The surface this binder covers on its target, a bacterial DinB superfamily protein, is a greasy stretch of helix and the proline-rich loop after it, bordered by positively charged side chains. The binder is a helical miniprotein of 90 residues. No design here has been made or tested; structures and binding effects alike are predictions.

Target: MFVRYQKLNEDHIERYLRRVESIPLNRRPLWGGMDAGQMFAHLRRSLELALGDYPEPDHSIWLTRIIGRIVFTPIPWPHGKIKSPGYFFPETIEGEPERRRLLEMMQKFVRETQENPNRIIASPQFGPMNMLRWSKVLGRHFEHHLRQFGV

Starting binder: SSELKKKILKKLIKVLKKLKNGENAKKDLKELKKLYEEFEELDEDFDEDDDFDDEFKELAEVLKELMEDSEEYDMYSIFYYVKFLFKKQQ

Co-folded model of the target and the binder:
Amino acid sequence: MFVRYQKLNEDHIERYLRRVESIPLNRRPLWGGMDAGQMFAHLRRSLELALGDYPEPDHSIWLTRIIGRIVFTPIPWPHGKIKSPGYFFPETIEGEPERRRLLEMMQKFVRETQENPNRIIASPQFGPMNMLRWSKVLGRHFEHHLRQFGV
Amino acid sequence: SSELKKKILKKLIKVLKKLKNGENAKKDLKELKKLYEEFEELDEDFDEDDDFDDEFKELAEVLKELMEDSEEYDMYSIFYYVKFLFKKQQ
């Protein structure tokens, strides 16, 4: 079943903000092992990557760049079975502070994309992308995890 | 170009199946790279308006099978696995 989503941009950010705000901290995910605080941190880190705040080397090759152009369409994503990847998250993530950081970073991303739409930041997996493509990638990524928490 | 996008999808699916199965994919990889280079010159992207429902469903199934082999369910981890399989073709 295809997954309808919107770009993370000025036109759609309010719906994404409200959906993030609506998640009770104790809600169980419909799949995977992340709690809400871990999911907020996971999405925040994807925004930091898109803004160049935590650069990682570009590990992509031409084949993985093709995959990257396609997986951020309405194509269904597999649902994770493994409990949250602990190597990227400290075990003591505080949910409300992480939600606030996520909400702030979402707004920062949209502002900076409006100011510098042609900026290129490399994805470690998918290679160089302009901010328009990042907004599409992040929109699809947000949709996956918001649906993971039933909102 | 819708025709080029469809060729890329079909060839990508074939490549990924061969890589997953340990088959020789060198010819298909060369053809896929040429199609992608043509696609990059057009400055287009795949989107929801494209009529590729069957191809997208088949691709999603192949990606799911690759994830099951990796034992991780992060779309990013499938990525490193595909890169590993690609290097074995060299």

Every change is to the binder. Each variant is built on, and compared with, the best design so far, called the parent.

Problem. How would you describe the impact of E48P+Y73D on binding?

Solution. Negligible, by prediction, so the parent stays. Binder loop residues E48 and Y73 rest on target P74 and on target H79 and G80, respectively. Their replacements only graze the target, suggesting that the original contacts contribute little here.

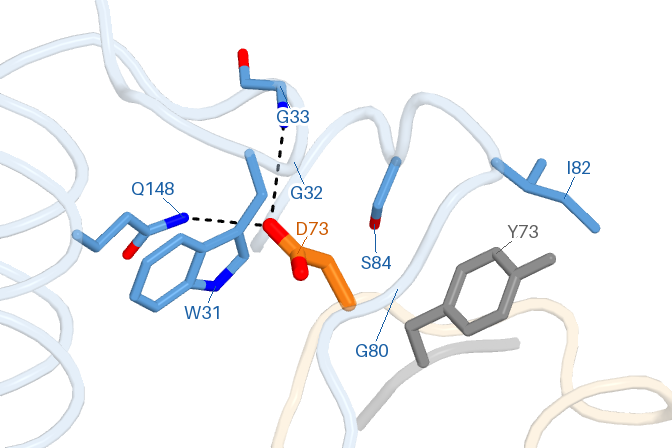
Y73D near target G32, G33, G80 and Q148, with the old side chain gray, the new one orange and target residues blue. Throughout, dashed lines are the polar contacts of just the one model drawn; only those that persist from model to model count as bonds in the text.

Problem. Is it true that F46M+F79V would leave binding unaffected?

Solution. No, predicted binding rises, and this becomes the parent. In the binder's loop, M46 keeps the contact with target I70 and adds R69, but loses a backbone hydrogen bond to K136. On helix 4, V79 meets target T64, Q125 and F126 just as phenylalanine did, while binder M75 gains target V71. The smaller valine may let the helix settle better, though neither change is isolated.

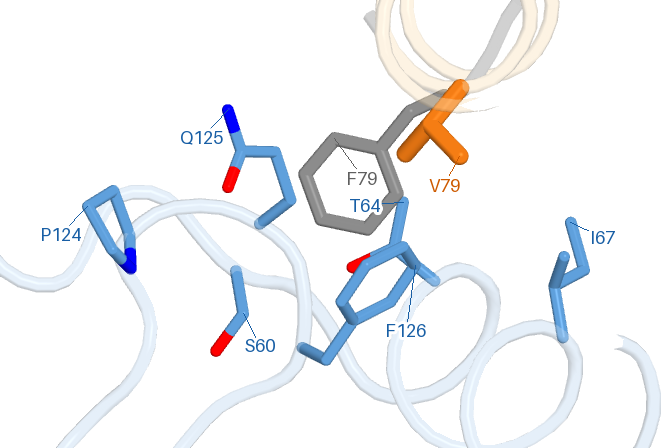
F79V beside target T64, Q125 and F126.

Problem. How does L19W+K33W+F86V stack up against the parent?

Solution. Far behind it in predicted binding. In the parent, binder L19 (helix 1) brushes target L63, K33 (helix 2) lies against target W62, and F86 (helix 4) covers target I61, W62 and L63. The variant cannot be placed reliably on the target, so no new contacts can be read. Added bulk or the lost ring could be responsible.

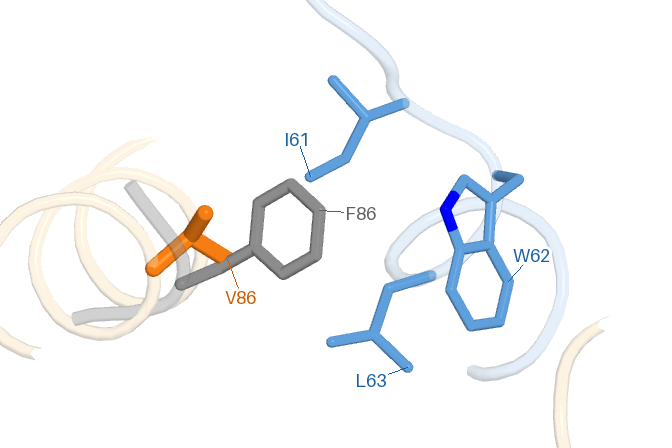
F86V with target I61, W62 and L63.

Problem. Is D45E an improvement over the parent?

Solution. Yes, a predicted improvement, and it is carried forward. This binder loop residue keeps its salt bridge with target R133 and now also lies against target K136. Glutamate's extra methylene probably provides the reach while preserving a charge that suits this basic patch.

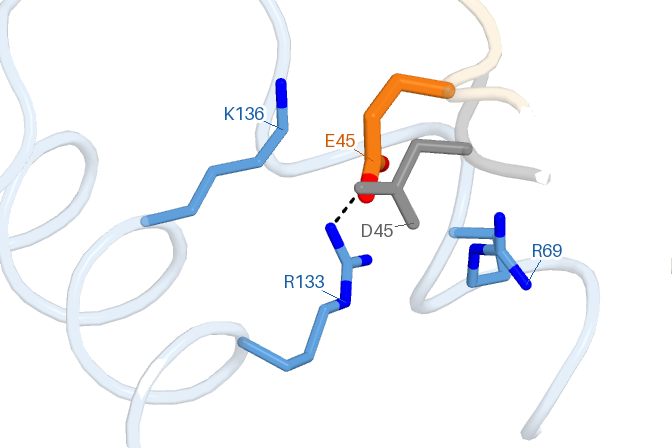
D45E among target R69, R133 and K136.

Problem. Claim: V82W+K83H+F86W and the parent bind about equally. True or false?

Solution. False; the variant is predicted to bind far worse. All three changes lie on binder helix 4. Position 82 loses target L63, position 83 its hydrogen bond to the backbone of target H59, and position 86 target W62. The whole binder shifts, suggesting that this snug patch cannot accommodate the larger rings together.

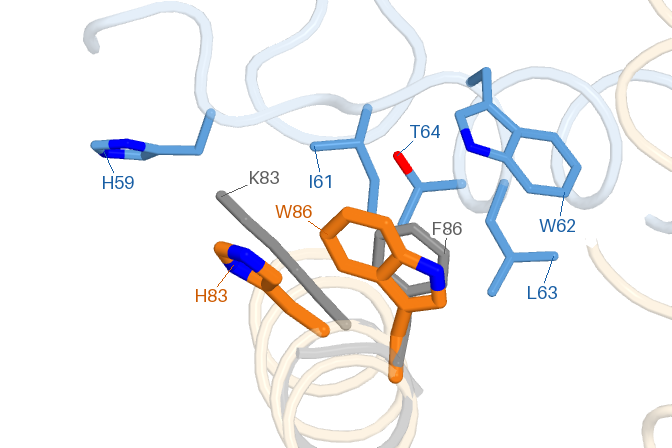
F86W and K83H against target H59, I61, W62 and L63.

Problem. If Y76Q were made, would it lose grip on the target?

Solution. Yes, its modelled grip loosens greatly. Y76, on binder helix 4, nestles among target F72, Q125, F126 and H141 and hydrogen-bonds to H141. Glutamine retains only Q125, and binder contacts with target P74, I75 and P76 also go. This largely aromatic site appears to need a ring.

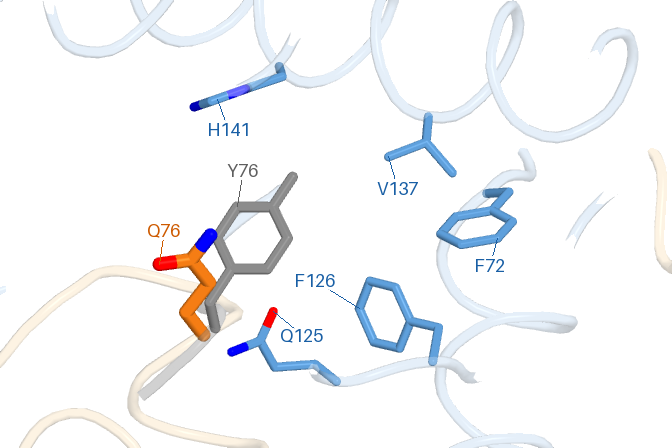
Y76Q amid target F72, Q125, F126 and H141.

Problem. What impact would Y36F+M46V have on binding?

Solution. Negative, most likely, as predicted binding falls. F36 on binder helix 2 still touches target R65, I66 and R69, and V46 still touches target I70. The losses are nearby: binder E40's salt bridge with target R69, and binder D47's contacts with target T73 and P74. A branched valine may reshape the loop, but the missing hydroxyl could also matter.

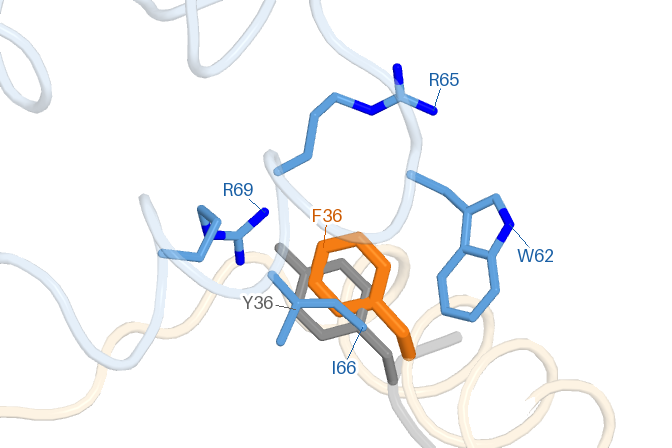
Y36F beside target W62, R65, I66 and R69.

Problem. Is it true that L29R+D47S would leave binding unchanged?

Solution. No, predicted binding drops sharply. On binder helix 2, R29 meets target W62 as leucine did. Binder loop residue D47 touches target T73 and P74 and forms a salt bridge with K136, whereas serine holds no lasting contact. That loss is a plausible cause, although binder E45 takes up the bridge, and arginine may also fit poorly.

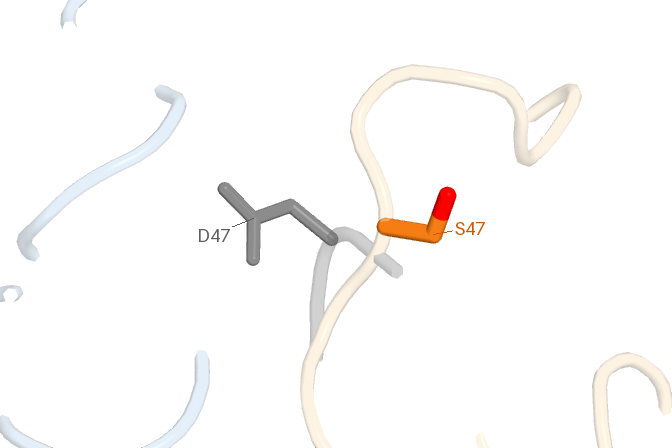
D47S, with the old binder laid onto the new pose and no target residue close enough to draw.

Problem. How does M46F+D51F+Y73D compare with the parent?

Solution. It is predicted to come out ahead, and becomes the parent. All three positions are in binder loops. Restored F46 keeps target I70, adds R69 and regains the backbone hydrogen bond to K136. F51 reaches target I70 and T73, where aspartate had no stable contact. D73 keeps target G80, trades K81 for G32 and hydrogen-bonds to Q148. Extra hydrophobic cover around target I70 is an appealing explanation, but the credit cannot be divided.

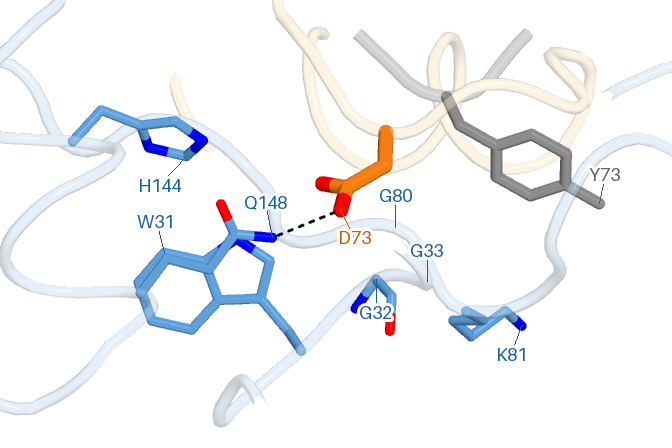
Y73D near target G32, G80, K81 and Q148.

Problem. Does Y36D+M75I improve on the parent?

Solution. No, it is computed to be on par, and the parent stays. Binder D36 keeps target I66 and exchanges the W62 contact for a salt bridge with R69. On helix 4, I75 keeps target W77 but loses V71. The new charge pair may offset the lost packing.

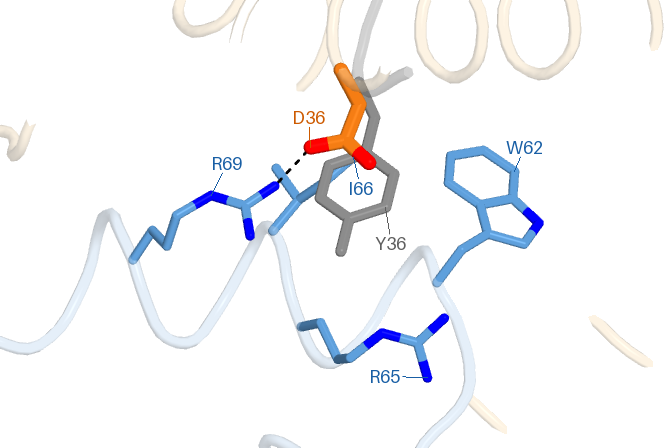
Y36D facing target W62, I66 and R69.

Problem. Claim: K33F+Y36W binds about as well as the parent. True or false?

Solution. True, in the prediction, so neither change is kept. On binder helix 2, F33 lies against target W62 as lysine did, while W36 keeps target I66 and swaps W62 for R69. This edge of the interface seems tolerant, with no net reward for larger rings.

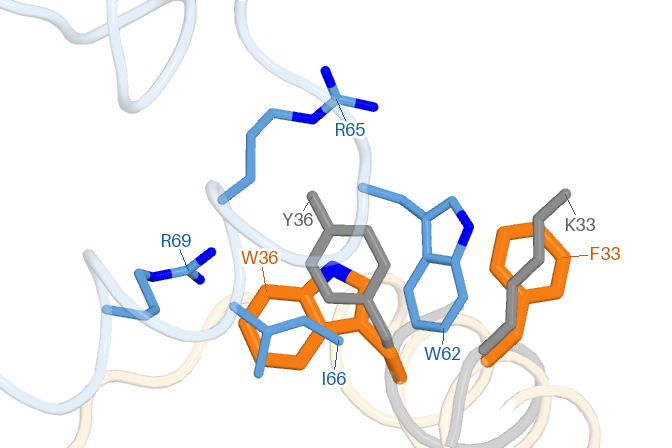
Y36W and K33F alongside target W62, I66 and R69.

Problem. Would I78Y lose grip on the target?

Solution. Yes, its grip is expected to loosen. Binder I78, on helix 4, sits against target P78. Tyrosine gives that up and only skims target I67 and V71, and binder E48 loses its salt bridge with target R4. A compact aliphatic side chain probably fits here better than a long ring.

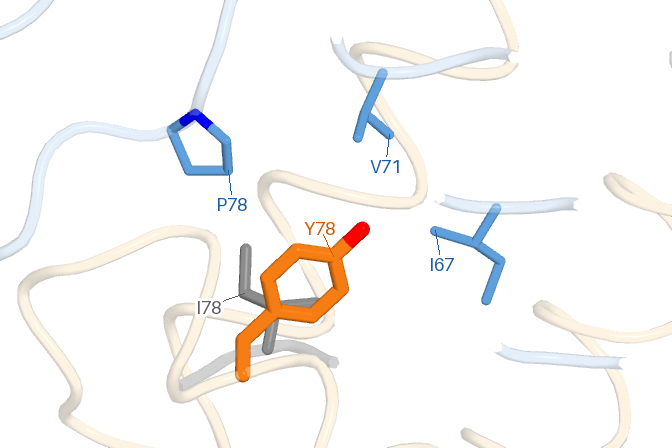
I78Y near target I67, V71 and P78.

Problem. How would you describe the effect of K33F+V79Y on binding?

Solution. Negative, according to the prediction. Binder F33 again preserves the contact with target W62. Y79 keeps target T64 and Q125 but loses F126, and its neighbors I78 and K83 lose target P78 and T64, respectively. Since K33F appeared in a neutral variant, suspicion falls on tyrosine crowding helix 4, in keeping with the earlier gain when valine replaced phenylalanine.

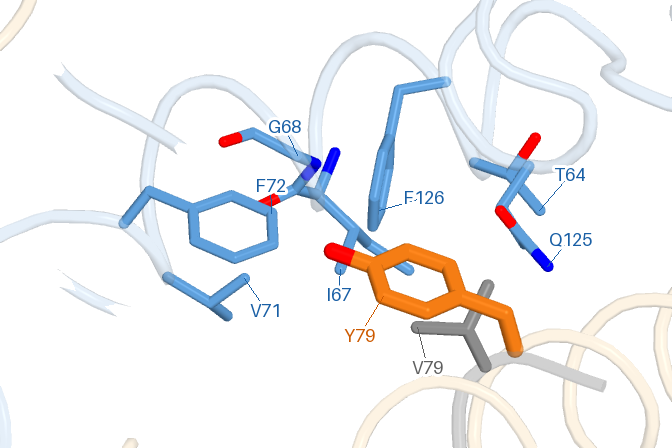
V79Y among target T64, Q125 and F126.

Problem. Is it true that E68D would leave binding unaffected?

Solution. Yes, predicted binding is essentially unchanged, and the parent stays. Neither acid at this position on binder helix 3 maintains a target contact, so there is apparently little to gain or lose.

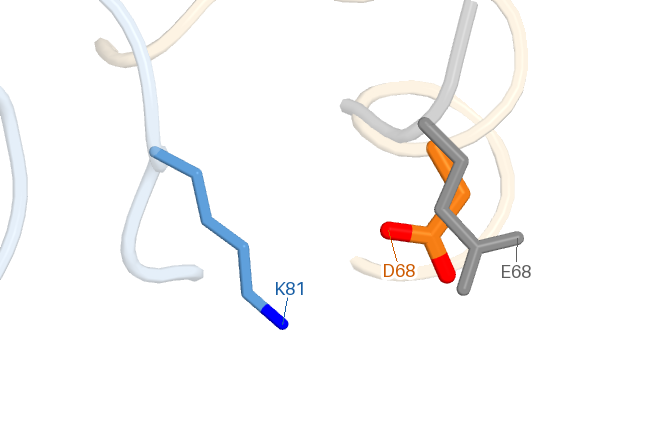
E68D with target K81.

Problem. How does I8L stack up against the parent?

Solution. Far behind in predicted binding. I8, on binder helix 1, touches target I66; leucine does not stay in contact, and binder D73 loses target G32. Different branching might disturb how the binder's helices fit together, but these small losses do not explain so large a fall.

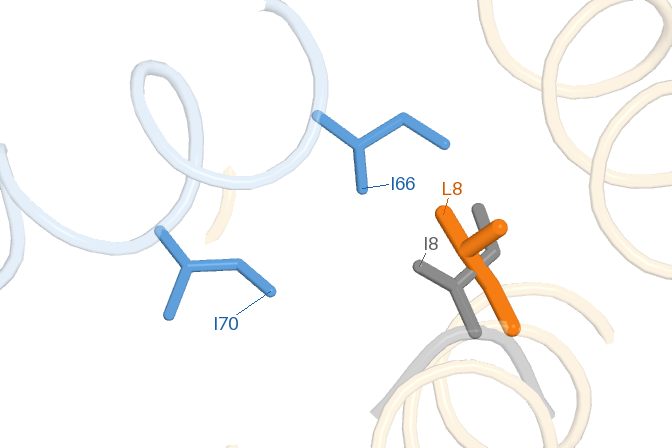
I8L near target I66 and I70.

The best design is the parent established by M46F+D51F+Y73D. It differs from the start by D45E+D51F+Y73D+F79V and is predicted to bind far better, with a confidently modelled interface.

Final binder: SSELKKKILKKLIKVLKKLKNGENAKKDLKELKKLYEEFEELDEEFDEDDFFDDEFKELAEVLKELMEDSEEDDMYSIVYYVKFLFKKQQ

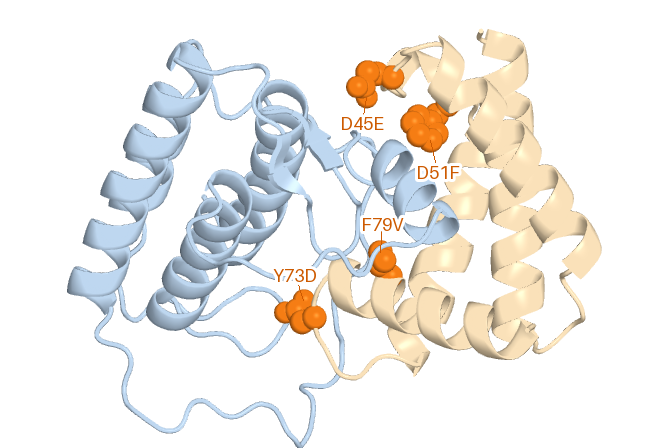
The whole final complex, with the target pale blue, the binder pale orange and side chains that differ from the start as orange spheres.

For this target, the predictions favor a closely fitted binder helix 4. That means tyrosine at 76 against target F72, F126 and H141, and compact aliphatic residues at 78 and 79. Binder V82, K83 and F86 cover target H59 through I67, although they were only changed in combinations.

In the binder's loops, the predictions favor glutamate at 45 for target R133 and, as a group, phenylalanines at 46 and 51 over target I70 with aspartate at 73 near target Q148. Isoleucine at binder position 8 is worth keeping, while 33, 36 and 68 appear more forgiving. The changes to avoid are removing the ring at 76, putting tyrosine at 78 and probably 79, enlarging 82, 83 and 86 together, and assuming that leucine can stand in for I8.